User: The target is an HPt domain-containing protein from an unclassified Shewanella: MINITALSDMFDGDTECVKELLGLYLECNADAATTIEAHYSTQDTEALFHVFHTLSGSLSNLCEEDAVPLIREAEGISKKGEMPSRQQIDVIQQHLSKIAEQVSLSV

The starting design is an 86-residue minibinder: MSSSGRKLMRPLFKLFSDVTGFLDDPEYDEDSKEIYEKVSRFLNEDSDDIEELYEELKREGNSPGLRIFELFMERLNEFIEYVESN

Predicted starting complex, target first:
């Protein structure tokens, strides 16, 4: 989950900056879970690496602390040319669903 | 509806995210070179559009858009300096 309090503190309590940034996240990452599933199904470890790299950066910028470590772990596995486990992918996708819901309610 | 300049906020966010992903894990990988080329190309090829966006946001004063734009540009320039120094 995104730490909204920490994110707001980065902008000195400016909730409009927080909303702007969350809106950009949603616009750019609406399809992330679907993209991950597609790359997993084709066993494209290079594409998984790139998606996880960008996604971990996006969520880190938003002060997200729960999914980021899990995504970083899957990123490292993909970087080696290996496939993350089905369970790792499922957990990441579950987190992304909850984050998308949180962002949608906050904008 | 949105100005042509405002279309750049999405690609800027994606580059900002790519750079953060790298800076959070500064161990060398070949992706830093690829990310550098993406950032450099964007800053050079879209420079007129980036300046137009900046001027538009400045006319809005202390707008959230301006503050977010400045954060993005600061991160991208910081990354460029890091890569060019290493």
């Amino acid at each position: 989950m995104i730490n909204i309090t920490a994110l707001s503190d980065m902008f000195d309590g400016d909730t409009e900056c927080v909303k702007e940034l969350l809106g950009l996240y949603l616009e750019c990452n609406a399809d992330a879970a679907t993209t991950i599933e597609a790359h997993y199904s084709t066993q494209d470890t290079e594409a998984l690496f790139h998606v996880f790299h960008t996604l971990s950066g996006s969520l880190s910028n938003l002060c997200e602390e729960d999914a980021v470590p899990l995504i970083r772990e899957a990123e490292g596995i993909s970087k080696k040319g290996e496939m993350p486990s089905r369970q790792q992918i499922d957990v990441i996708q579950q987190h992304l669903s909850k984050i998308a819901e949180q962002v949608s309610l906050s904008v | 509806m949105s100005s042509s300049g405002r279309k750049l906020m999405r690609p800027l966010f994606k580059l900002f995210s790519d750079v953060t992903g790298f800076l959070d894990d500064p161990e060398y990988d070949e992706d830093s070179k690829e990310i550098y080329e993406k950032v450099s190309r964007f800053l050079n090829e879209d420079s007129d559009d980036i300046e137009e966006l900046y001027e538009e946001l400045k006319r809005e004063g202390n707008s959230p858009g301006l503050r977010i734009f400045e954060l993005f540009m600061e991160r991208l320039n910081e990354f460029i300096e890091y890569v060019e120094s290493n």

Where do they meet?

Model: All structures and binding outcomes here are computed, not measured. Binder helix 1 runs from a hydrophobic patch around target Leu21, Leu24 and Tyr25 to a more polar stretch between target His53 and Asn61. Binder helix 2 meets target Phe49 and His53, while helix 3 covers target Phe11, Cys17 and Leu21.

User: What does the binder variant Lys14Gly + Phe16Met + Pro64Ser do?

Model: Predicted affinity falls. In helix 1, Gly14 loses the packing against target Cys28, and Met16 only grazes target Asn61. In helix 3, Ser64 keeps proline's contacts with target Glu16 and Cys17. No edit can be blamed individually, and the start remains the incumbent, the best design so far.

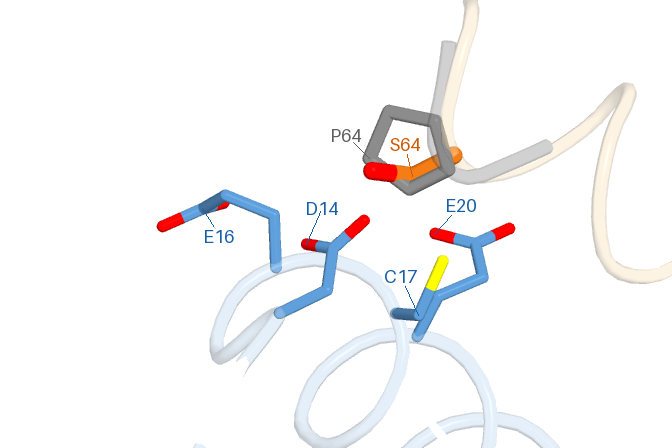
Pro64Ser beside target Glu16 and Cys17, with the old side chain gray, the new one orange and target residues blue. These views use one predicted model apiece and draw its polar contacts as dashes; the text follows the consensus of the predictions, so the two can differ.

User: And Pro64Val alone?

Model: Predicted affinity is far lower. Valine retains both neighbours and adds target Glu20, so the contacts don't explain the drop. Its branched shape may suit this part of helix 3 poorly.

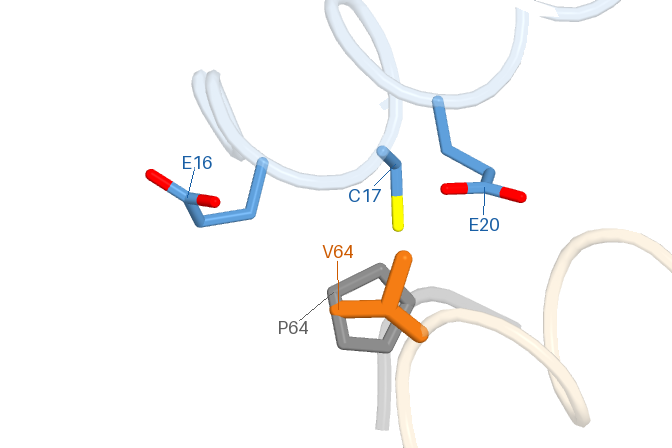
Pro64Val with target Glu16, Cys17 and Glu20.

User: What about Gly21Lys in helix 1?

Model: Predicted affinity is lower. Lysine gains packing against target His53 and a salt bridge to target Glu75, but loses glycine's backbone hydrogen bond to target Arg72. It also brings positive charge near that arginine, which may add to the cost.

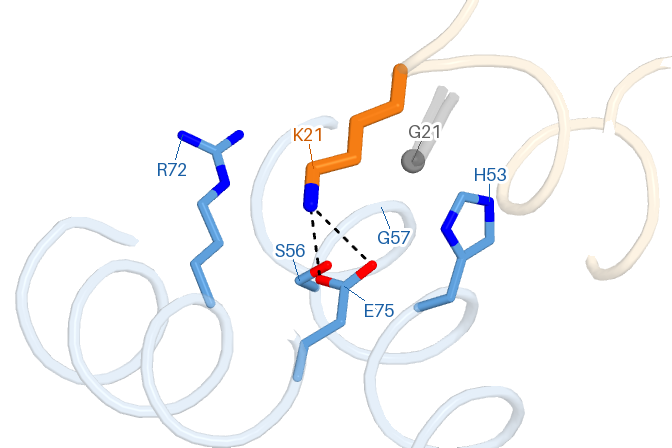
Gly21Lys among target His53, Arg72 and Glu75.

User: How does Phe16Leu fare?

Model: It lowers predicted affinity. The ring rests against target Asn61, which leucine hardly reaches. Hydrogen bonds from binder Gly21 to target Arg72 and binder Arg75 to target Asn61 also disappear, suggesting that the ring helps seat the surrounding interface.

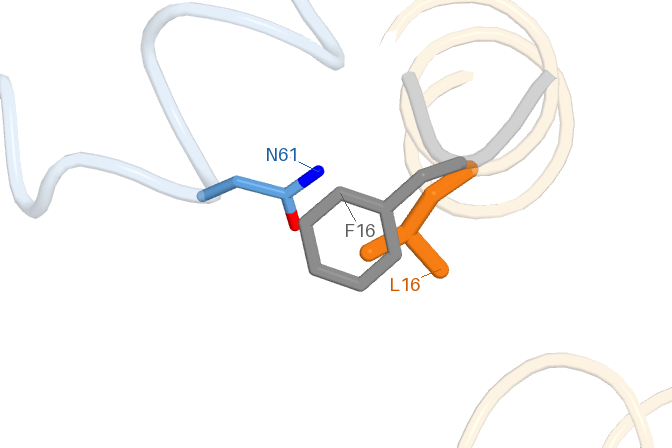
Phe16Leu next to target Asn61.

User: What happens with Ser17Gln + Asp31Ser + Arg75Ser?

Model: Predicted affinity falls sharply. Gln17 keeps serine's hydrogen bond to target Ser58 and adds one to target Asn29. However, Ser31 in helix 2 leaves target Phe49, and Ser75 in helix 3 loses the bond to target Asn61. Other helix 1 contacts go too, and the edits' effects cannot be separated.

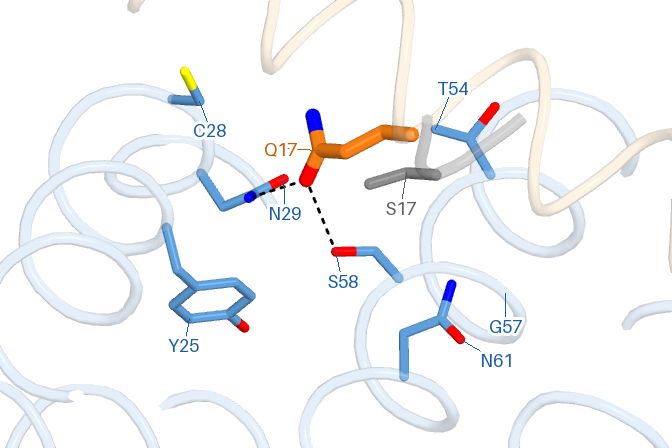
Ser17Gln with target Asn29, Thr54 and Ser58.

User: And Phe22Gln?

Model: Predicted affinity is about the same. This helix 1 position bonds to target His53 through its backbone, which may be why the ring is dispensable. Glutamine keeps that bond and adds packing against the histidine, but is not carried forward.

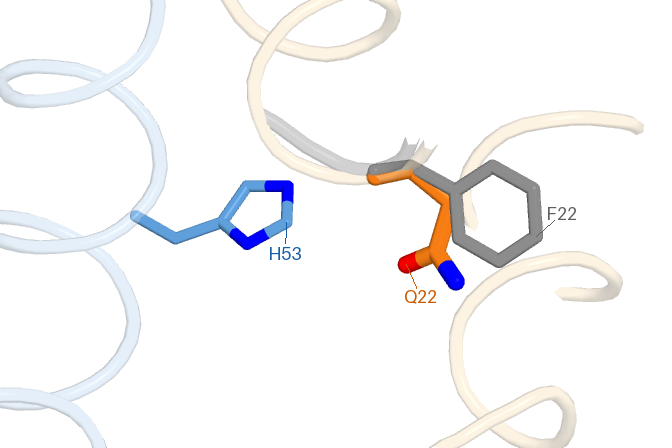
Phe22Gln beside target His53.

User: What does Ser17Gly do?

Model: It leaves predicted affinity roughly unchanged. The hydrogen bond and packing with target Ser58 vanish, while binder Phe16 gains a backbone bond to target Asn61. Either the hydroxyl contributes little or the new bond compensates.

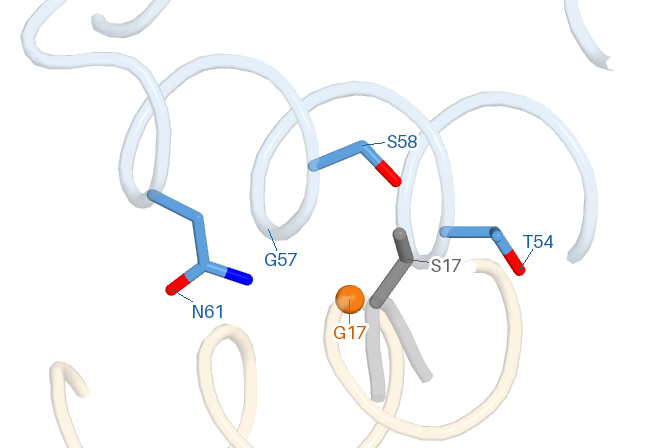
Ser17Gly near target Gly57, Ser58 and Asn61.

User: How about Gly21Ser?

Model: Predicted affinity holds about level. Serine preserves the backbone bond to target Arg72 and adds hydrogen bonds to target His53, Ser56 and Arg72. These may only repay the cost of taking polar groups out of water. The start is still the incumbent.

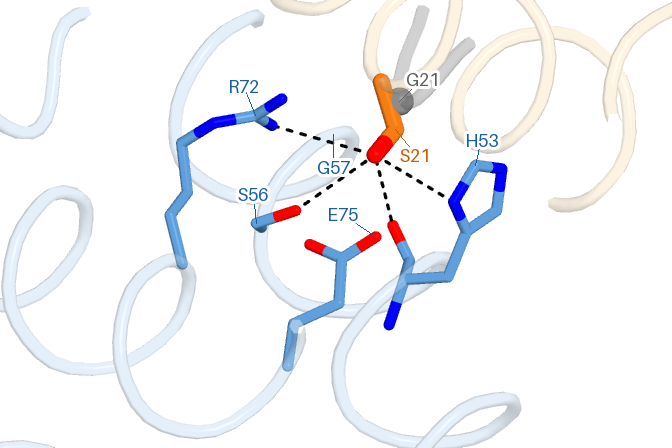
Gly21Ser with target His53, Ser56 and Arg72.

User: What comes of Phe13Pro + Ser17Gly + Leu71Gly?

Model: Predicted affinity is much lower, and no reliable bound arrangement emerges. In the incumbent, Phe13 lies against target Leu21, Leu24, Tyr25, Cys28 and Ser58, and binder Leu71 covers target Phe11. Since Ser17Gly alone is tolerated, suspicion falls on the other edits, which remove hydrophobic bulk and may destabilize helices 1 and 3.

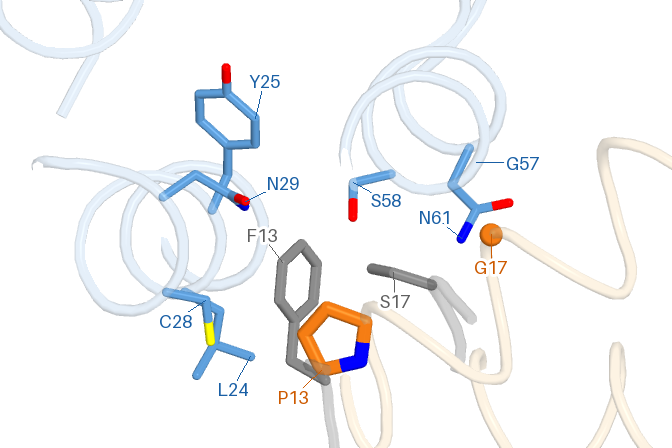
Phe13Pro + Ser17Gly near target Leu24, Tyr25, Cys28 and Ser58.

User: And Ser17Tyr?

Model: Predicted affinity falls steeply, leaving the binder's placement uncertain. Serine sits directly against target Ser58. With glycine tolerated here, the likely explanation is too little room for an aromatic ring.

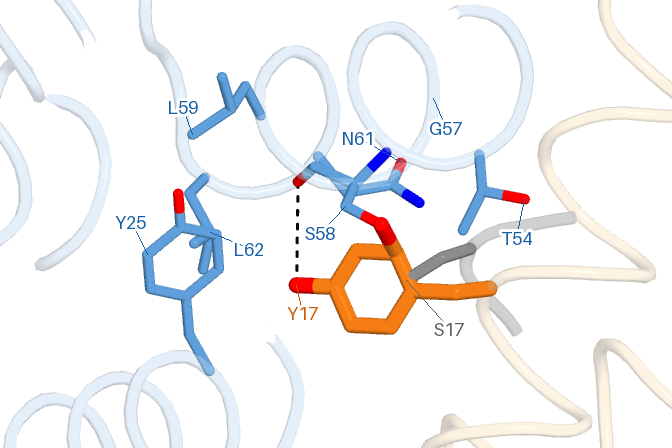
Ser17Tyr among target Tyr25, Ser58 and Asn61.

User: What about Arg10Gln + Asp31Tyr + Pro64Ala?

Model: Predicted affinity rises, and this variant becomes the incumbent. In helix 1, Gln10 replaces a salt bridge to target Glu27 with a hydrogen bond. Tyr31 extends aspartate's contact with target Phe49 to target His50 and His53, while Ala64 keeps proline's partners. An aromatic side chain plausibly suits that cluster of rings, but no edit is isolated.

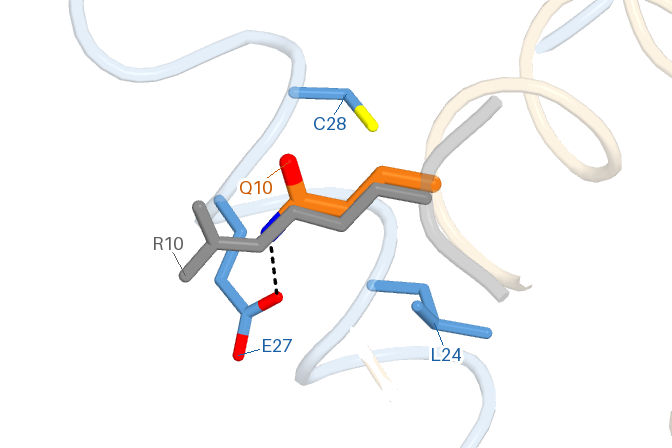
Arg10Gln beside target Leu24, Glu27 and Cys28.

User: What does Asp18Val do to this incumbent?

Model: Predicted affinity is higher, so the edit is carried forward. Valine gives up aspartate's hydrogen bond to target Thr54 but still rests against it and keeps the backbone bond to target His53. Binder Phe16 gains a backbone bond to target Asn61. A nonpolar group may be cheaper to bury than a charge at this helix 1 position.

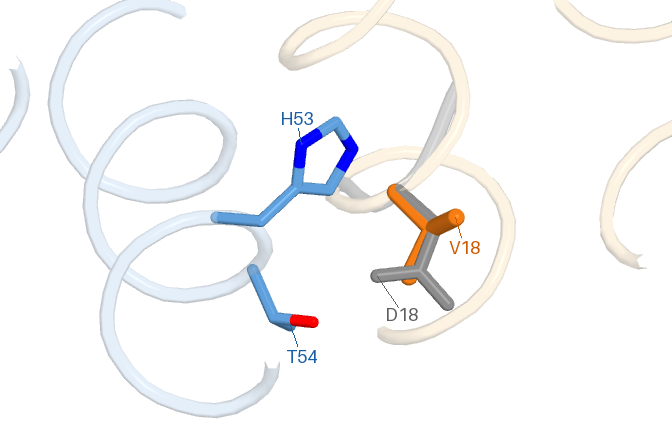
Asp18Val with target His53 and Thr54.

User: How does Phe16Trp + Gly21Lys + Phe72Leu compare?

Model: Its predicted affinity is far lower. Trp16 reaches target Leu21 but loses the backbone bond to target Asn61. Lys21 trades the bond to target Arg72 for a salt bridge to target Glu75. In helix 3, Leu72 only brushes target Leu21 and Leu24, which phenylalanine covers. Lysine is already unfavorable in the starting design, though its share here is unknown.

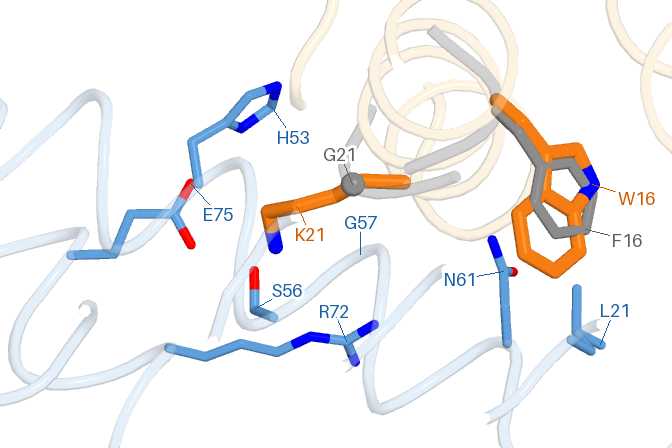
Phe16Trp + Gly21Lys near target Leu21, Asn61, Arg72 and Glu75.

User: And Asp24Glu + Ile68Val + Leu71Met?

Model: Predicted affinity falls. Glu24 in helix 1 keeps the hydrogen bond to target Ser60 and adds a salt bridge to target Arg72. In helix 3, the shorter Val68 loses target Phe11, while Met71 retains it and adds target Leu21. Binder Phe16 also loses its backbone bond to target Asn61. The losses may outweigh the gains, but the responsible edit is unclear.

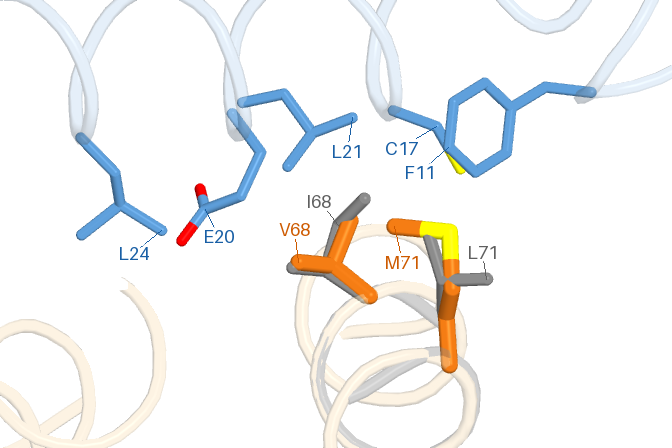
Ile68Val + Leu71Met with target Phe11, Cys17 and Leu21.

User: What does Gly21Lys alone do on the current incumbent?

Model: Predicted affinity is lower here too. Lysine leans on target His53 without forming a salt bridge, and the backbone bond to target Arg72 is lost, as is binder Asp24's bond to target Ser60. Given that serine is tolerated, lysine's length or charge probably fits poorly.

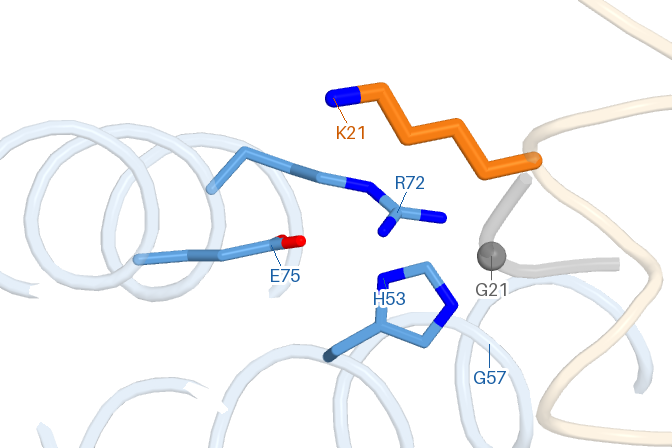
Gly21Lys beside target His53, Gly57 and Arg72.

User: What about Arg6Ile + Ser17Pro + Glu27Asp?

Model: Predicted affinity falls a long way, with no dependable model of the complex. In the incumbent, Arg6 in helix 1 forms salt bridges with target Glu20 and Glu27, binder Ser17 bonds to target Ser58, and the binder's own Glu27, in a loop, pairs with target Lys79. Isoleucine removes a charge, aspartate shortens the reach, and proline may distort helix 1. Any of these could contribute.

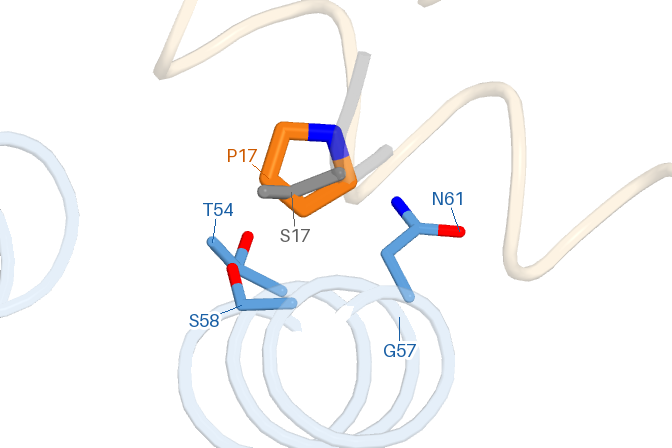
Ser17Pro near target Thr54, Gly57, Ser58 and Asn61.

User: Which design is best overall?

Model: Arg10Gln + Asp18Val + Asp31Tyr + Pro64Ala, which has higher predicted affinity than the start and a confidently modelled interface. Its sequence is: MSSSGRKLMQPLFKLFSVVTGFLDDPEYDEYSKEIYEKVSRFLNEDSDDIEELYEELKREGNSAGLRIFELFMERLNEFIEYVESN

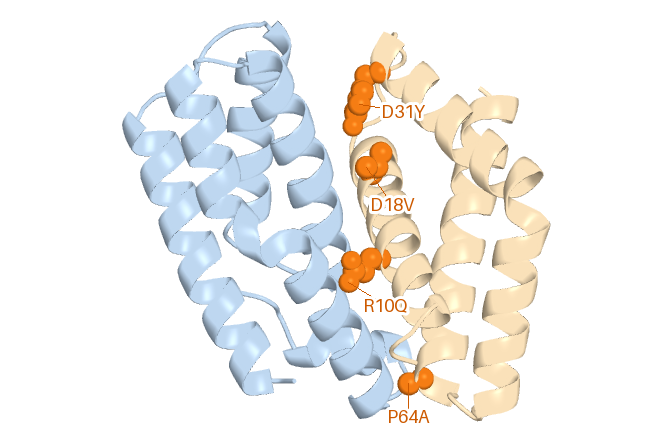
The whole final complex, with the target pale blue, the binder pale orange and side chains that differ from the start as orange spheres.

User: So what does this target want from a binder?

Model: The predictions favor hydrophobic cover for target Phe11, Leu21 and Leu24, supplied by binder Met9, Phe13, Ile68, Leu71 and Phe72. Around that patch, binder Arg6 and Arg67 meet acidic target residues, while binder Phe16, Thr20 and Arg75 engage target Asn61. Much of this rests on modelled contacts and combined edits.

The clearest predicted gain comes from valine replacing aspartate at binder position 18, against target Thr54. Binder Gln10, Tyr31 and Ala64 are favored as a set. Binder positions 17 and 21 suit small residues, serine or glycine, and position 16 prefers phenylalanine to leucine.

The predictions argue against tyrosine at binder position 17, lysine at 21, valine at 64 and, less certainly, proline at 13 or 17. Extra hydrogen bonds or salt bridges alone do not ensure higher predicted affinity.